A nanobody against a Terrabacter DUF306 domain

The starting design is a 113-residue nanobody that sits across strands and a neighbouring loop of a DUF306 domain-containing protein from Terrabacter. All structures here are modelled, and every effect on binding is a prediction drawn from them, not a measurement.

Target: MVDEVLAGTTWVVEQVGGVVTTDPRPQLSFDAEGRVTGSTGVNRVMGRYEAADGMLAVLDAATTRMAGPPEAMEQEQRLLAVLSEPQPLVVDGDHLRLGDAETVALLARPAGT

Starting nanobody: QVQLQESGGGLVQAGGSLRLSCAASGNSSSLDDVGWYRQAPGKEREFVAAIDSDGETHYADSVKGRFTISRDNAKNTVYLQMNSLKPEDTAVYYCASFSDGYWGQGTQVTVSS

The predicted pose of the binder on its target:
Amino acid sequence: MVDEVLAGTTWVVEQVGGVVTTDPRPQLSFDAEGRVTGSTGVNRVMGRYEAADGMLAVLDAATTRMAGPPEAMEQEQRLLAVLSEPQPLVVDGDHLRLGDAETVALLARPAGT
Amino acid sequence: QVQLQESGGGLVQAGGSLRLSCAASGNSSSLDDVGWYRQAPGKEREFVAAIDSDGETHYADSVKGRFTISRDNAKNTVYLQMNSLKPEDTAVYYCASFSDGYWGQGTQVTVSS
Repeated sequence: MVDEVLAGTTWVVEQVGGVVTTDPRPQLSFDAEGRVTGSTGVNRVMGRYEAADGMLAVLDAATTRMAGPPEAMEQEQRLLAVLSEPQPLVVDGDHLRLGDAETVALLARPAGT
Repeated sequence: QVQLQESGGGLVQAGGSLRLSCAASGNSSSLDDVGWYRQAPGKEREFVAAIDSDGETHYADSVKGRFTISRDNAKNTVYLQMNSLKPEDTAVYYCASFSDGYWGQGTQVTVSS
């Protein structure tokens, strides 16, 4: 059973690894069955997620491994690095934040806003 | 809900060939972006090949020139043709559907020297 704070939500990543994202921006969708899917901006990404006790963990992540421009590949690497470790998680209506408030690993807004 | 079924694995001598299939059924999303991954005992799952909805393909360096991924949209099936097999190709091979976030159950490939 997953924490319902993320279930059924889709997010556009605006900042990752301390760097403001550029188009195509990464997106992440979380379902009610513990699956995360989305895009790194270059590649599709998928995995399993667990969200509990203020923490997000992504397990068994996989990507399609297409090549893209250097800046987009750096953006992808930052996203994958953030997802590779358990992260403090805050969702407050208009924002999803991973990481500490002092060291923000990722900031995202709901898709379609 | 999409169900993915891998088939075509088995035991083969080094230098031989196998063709793996990944077929989708159930509540179908079409197979948009599909990847093949493999996991040998005691190792992490590694990327093998991917094909996107436009038919573009990507391969891990270790399999380039030997493996070919393809799709048959009429059959909702993705194939992995594996030629010039080596003992290090021994693994369980999984397909993944990135649009839905599902993995297949895996098919064993064993390459004897």

Numbering runs sequentially along each chain, without an antibody scheme. The nanobody's Phe98, in CDR3, lies between the target's strand residues Arg44, Val45 and Met46 and its loop residues Ala62, Thr63 and Thr64, and hydrogen-bonds to Arg44 through its backbone. From the framework, Tyr37 meets Ala62 and bonds to the Thr63 backbone, Phe47 rests on Arg65, and Trp103 covers Met46 and Ala62. Below, mutated residues belong to the nanobody and their partners to the target.

The first variant combines D33Q and H58W. Asp33 in CDR1 forms a salt bridge with Arg44, and His58 in CDR2 leans on Met66. The predicted binding call is a loss. No reliable pose emerges, so the lost charge and the added bulk are both possible causes.

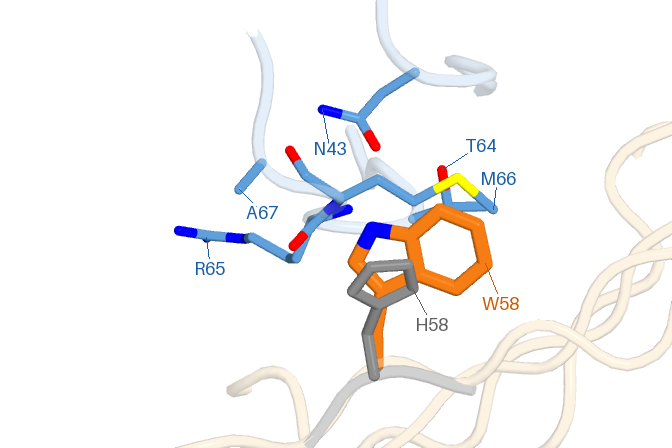
H58W laid onto the earlier pose near Thr64, Arg65 and Met66, with the old side chain gray, the new one orange and target residues blue. Dashes in these pictures mark polar contacts in a single prediction; the description keeps to bonds found in a majority of the models.

F98Y and Y102G alter the central phenylalanine and a CDR3 tyrosine that lies against Arg35. The model suggests that they leave affinity lower than before. The placement is uncertain, and either mutation could be responsible.

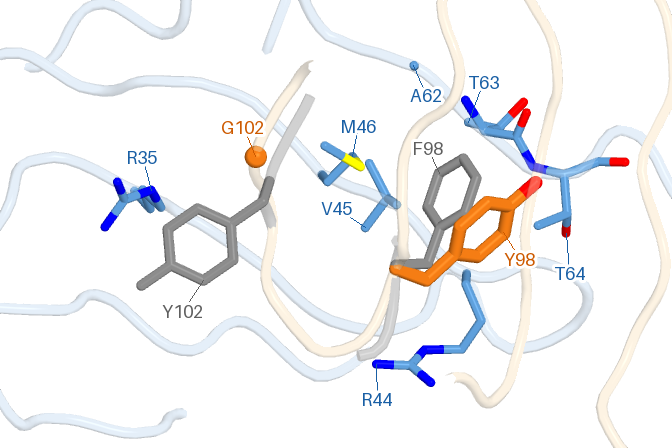
F98Y and Y102G laid onto the earlier pose, with Arg35, Arg44, Met46 and Thr64.

D52N and S53P fall in CDR2, where Asp52 grazes Met66 and Ser53 has no lasting partner. Their predicted effect is to strengthen binding, and this becomes the working design. Neither new residue holds a contact, so the interface offers no explanation, though proline may stiffen the loop.

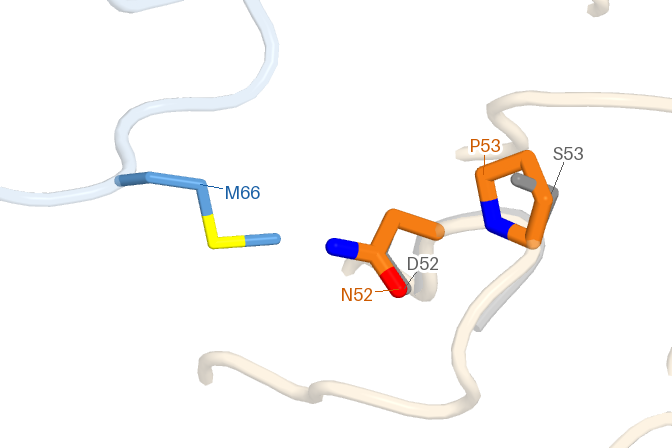
D52N and S53P near Met66.

S97L and F98G replace a serine that brushes Met46 and the ring beside it. The result is predicted to be a far looser binder than the working design, and it has no dependable pose. Glycine presumably leaves the ring's space empty, although leucine may contribute.

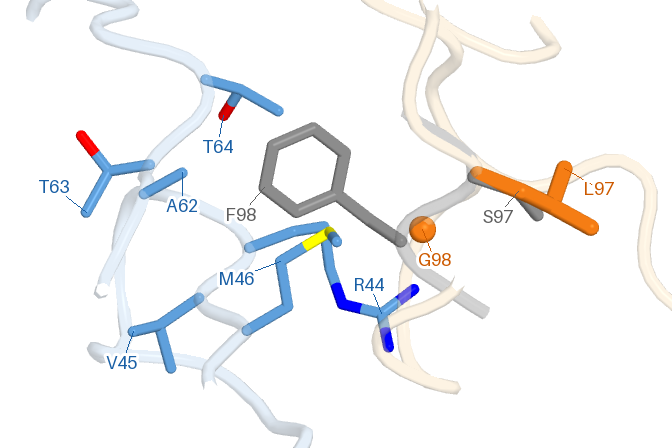
F98G and S97L laid onto the earlier pose, with Arg44 to Met46 and Ala62 to Thr64.

S99Q and Y102K change a serine lightly touching Thr37 and Arg44, and the tyrosine against Arg35. For predicted binding the pair is beneficial, and both are kept. Gln99 touches the same residues just as lightly, while Lys102 lies against Arg35 despite their shared positive charge. These contacts do not explain the gain.

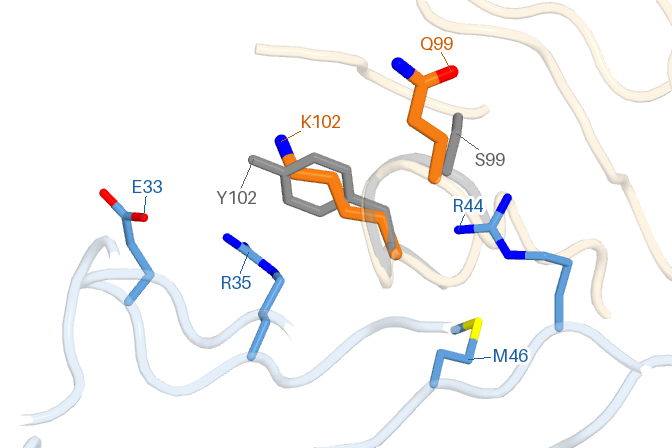
Y102K and S99Q with the target's Glu33, Arg35, Arg44 and Met46.

D32E and F98Y come next. In the working design, CDR1's Asp32 also forms a salt bridge with Arg44, a neighbour of Phe98. The computed call is a loss. Glu32 finds no stable partner, and Asp33 loses its bridge too. Tyr98 bonds to the Thr63 backbone but gives up Val45 and the backbone bond to Arg44. A weakened hold on Arg44 is a plausible cause.

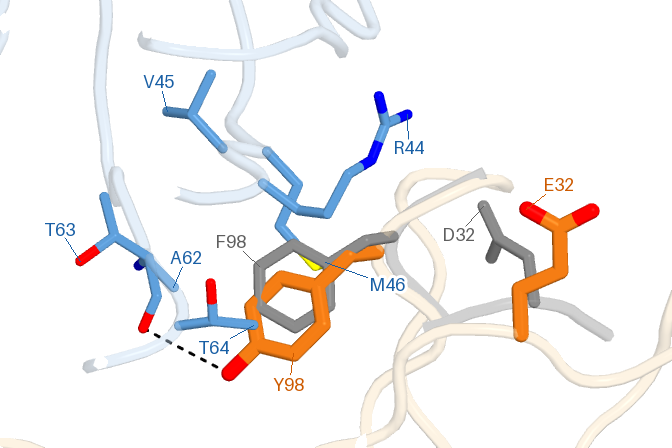
F98Y and D32E with Arg44 to Met46 and Ala62 to Thr64.

F98V changes only the ring that spans strand and loop. The model suggests that affinity ends up far lower, and it cannot settle on a pose. Valine is hydrophobic too, but probably too short to reach both sides.

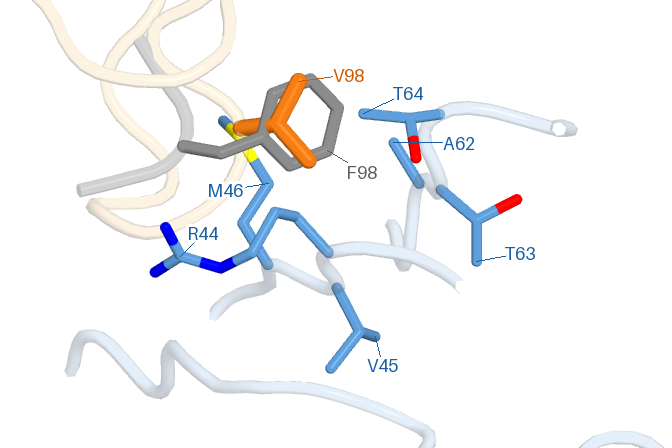
F98V laid onto the earlier pose, with Arg44 to Met46 and Ala62 to Thr64.

A96V enlarges a CDR3 alanine resting on Met46. It is expected to weaken binding. Valine still meets Met46, but Phe98 loses its backbone bond to Arg44, suggesting that the extra bulk nudges CDR3.

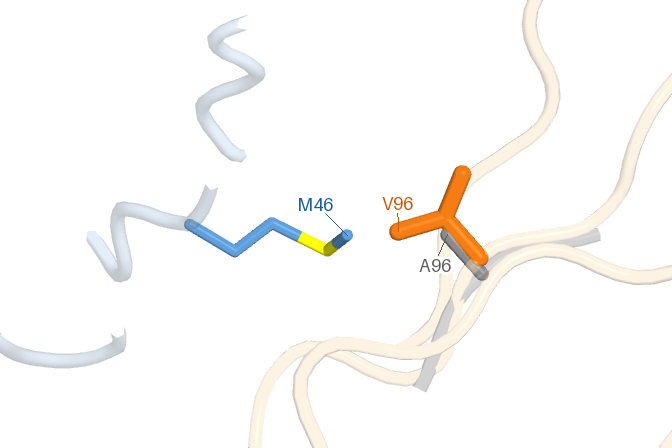
A96V beside Met46.

H58S replaces a histidine that now contacts Arg65 and Met66 and bonds to the Arg65 backbone. The variant is predicted to bind far more tightly and becomes the working design. Ser58 keeps Met66 and bonds to the Thr64 backbone instead. A small polar side chain probably lets the target's loop sit more comfortably. Phe98's backbone bond to Arg44 disappears here too, so losing it need not be costly.

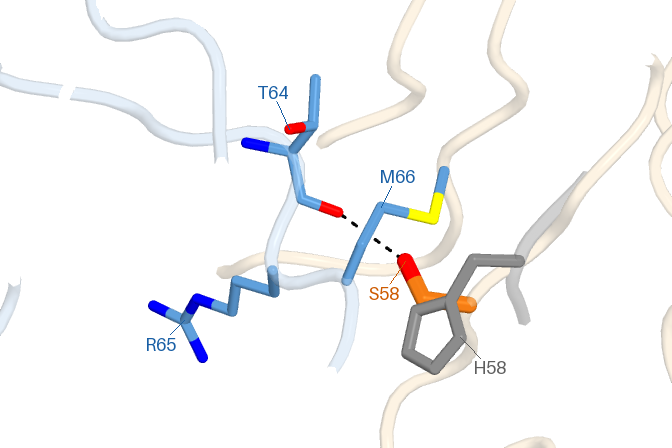
H58S with Thr64, Arg65 and Met66.

G101R adds a side chain where CDR3 skims Arg35, Thr37 and Met46. For modelled binding it is strongly detrimental, and no trustworthy pose remains. Arginine may crowd the strands, repel Arg35 or disfavour a backbone shape that glycine allows.

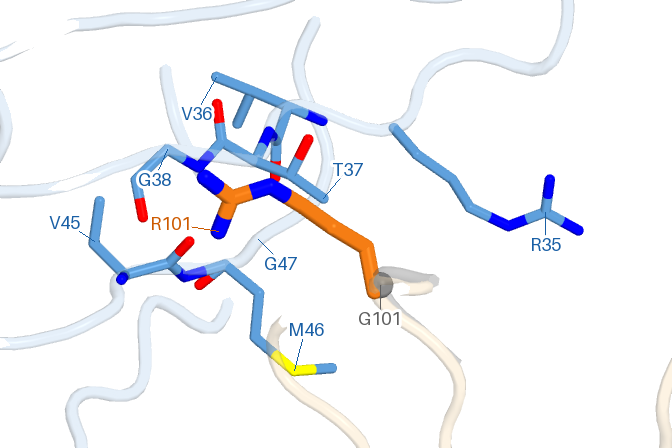
G101R laid onto the earlier pose, with Arg35, Thr37 and Met46.

P53A and K102Y remove a proline with no regular partner and the lysine beside Arg35. The predicted call is a loss. Ala53 stays clear of the target, Tyr102 touches and hydrogen-bonds to Arg35, and the nanobody's Glu56 reaches Met66. Added contacts do not account for a loss, which could stem from either mutation.

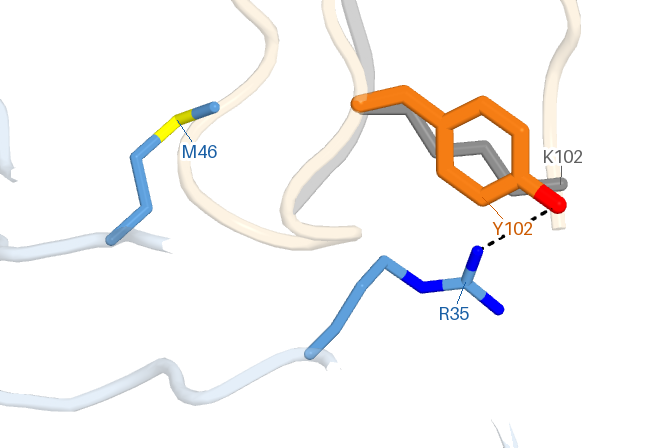
K102Y with Arg35 and Met46.

T57Y and K102W put aromatic rings in place of a CDR2 threonine grazing Met66 and the lysine at Arg35. The model suggests lower affinity. Tyr57 still only grazes Met66 and Trp102 lies against Arg35, so the rings find no new partners and the cause is unclear.

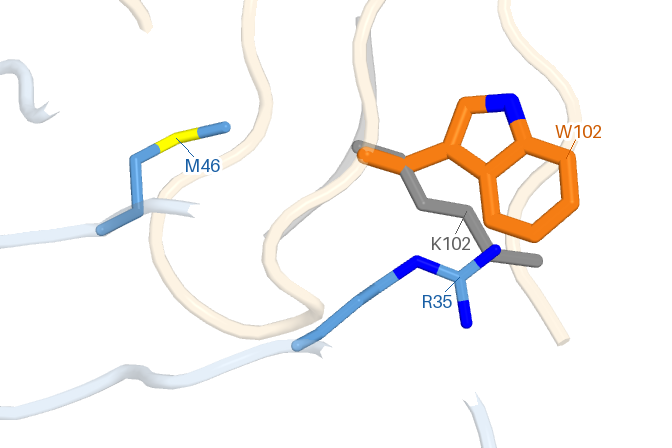
K102W with Arg35 and Met46.

I51W and K102S change a CDR2 isoleucine just reaching Met66 and that same lysine. They are predicted to weaken binding greatly. Trp51 has no lasting contact, and Ser102 only brushes Arg35 and Met46. The nanobody's Gln1 picks up Arg35 and Pro53 picks up Met66, but Ala50 leaves Thr64, and Ser58 loses both Thr64 and Met66. Tryptophan may be distorting CDR2.

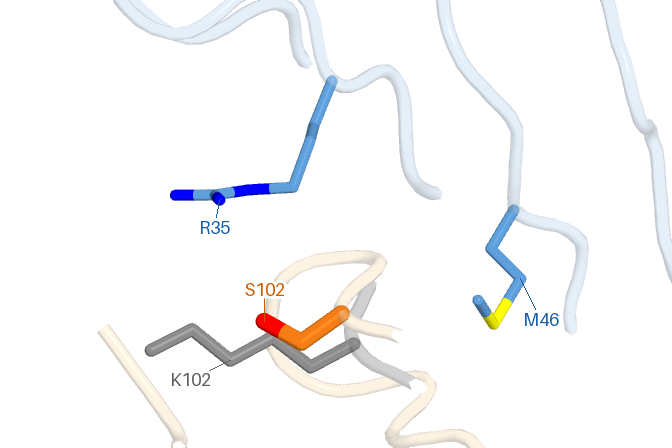
K102S with Arg35 and Met46.

F98Y and G101L alter the central ring and the glycine skimming the strands. The result is a far looser predicted binder, with no credible pose. As with Arg101, there may be no room for a large side chain, though Tyr98 could share the blame.

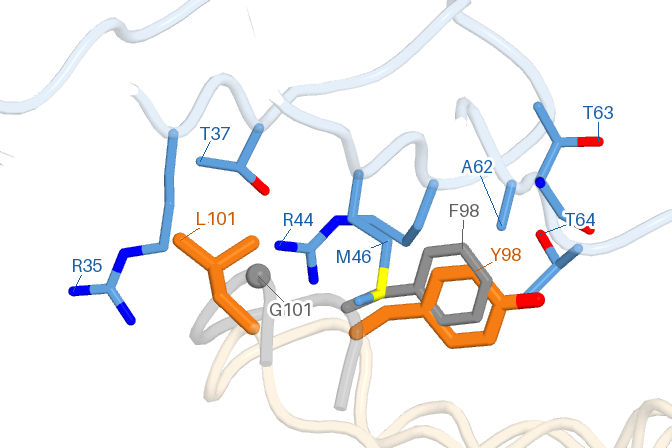
F98Y and G101L laid onto the earlier pose, with Arg35, Thr37, Arg44, Met46 and Thr64.

T57M and S58R replace the threonine near Met66 and the serine bonded to Thr64. For computed binding they are strongly detrimental. Met57 loses touch with the target, while Arg58 lies against Arg65 and Met66 and Glu56 reaches Met66. The bond to Thr64 is gone, which may matter along with the added bulk and positive charge.

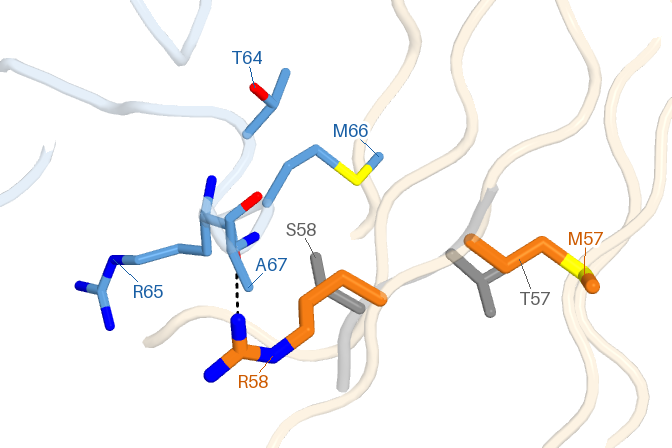
S58R and T57M with Thr64 to Ala67.

D33Q and K102M neutralise an aspartate, now touching Arg44 without a salt bridge, and the lysine at Arg35. The predicted call is a large loss. Gln33 meets Arg44 and Thr64, Met102 keeps Arg35, and Glu56 reaches Met66. The contacts reveal little, but negative charge near Arg44 may help even without a bridge.

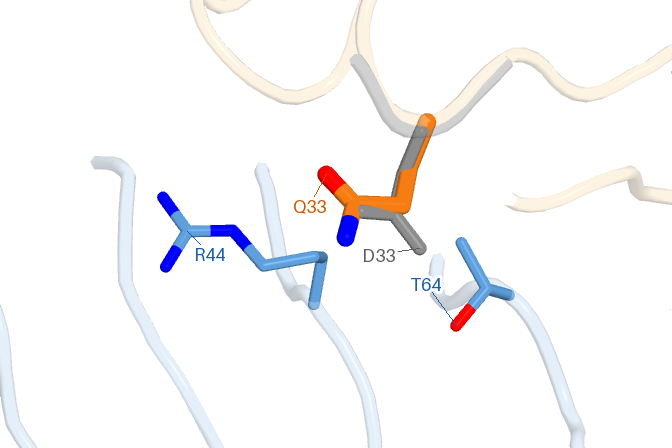
D33Q with Arg44 and Thr64.

I51T and D100L change the isoleucine grazing Met66 and a CDR3 aspartate at the edge of Arg35 and Thr37. The model suggests far lower affinity. Thr51 keeps its light contact and Leu100 has none that persists. Losing an acid near Arg35 or weakening CDR2's support could each explain this.

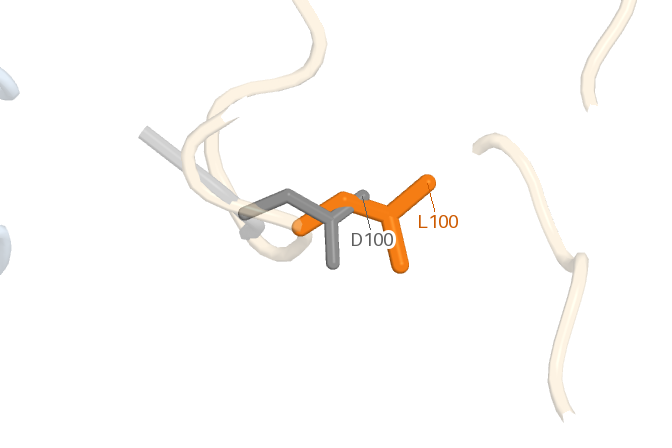
D100L, with no target residue close enough to be drawn.

The best design overall carries D52N, S53P, H58S, S99Q and Y102K. It has a confidently modelled interface and is predicted to bind far better than the start.

Final nanobody: QVQLQESGGGLVQAGGSLRLSCAASGNSSSLDDVGWYRQAPGKEREFVAAINPDGETSYADSVKGRFTISRDNAKNTVYLQMNSLKPEDTAVYYCASFQDGKWGQGTQVTVSS

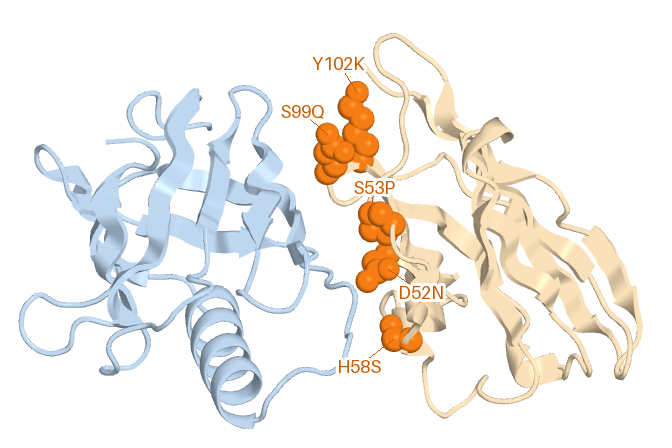
The final complex, with the target pale blue, the nanobody pale orange and the changed side chains as orange spheres.

The predictions favour a binder that spans the target's Arg44 to Met46 strand and Ala62 to Met66 loop, with phenylalanine at nanobody position 98 and Tyr37, Phe47, Ala50 and Trp103 around it. Position 58 does best with a small serine that bonds to the Thr64 backbone, and Ala96 and Gly101 do best left small. Aspartates at 32 and 33 appear to suit the target's Arg44. Lys102, Asn52, Pro53 and Gln99 are worth keeping, as are Ile51 and Asp100, though none was tested alone. The predictions argue against shrinking Phe98, adding bulk at 58, 96 or 101, and removing acids near the target's arginines.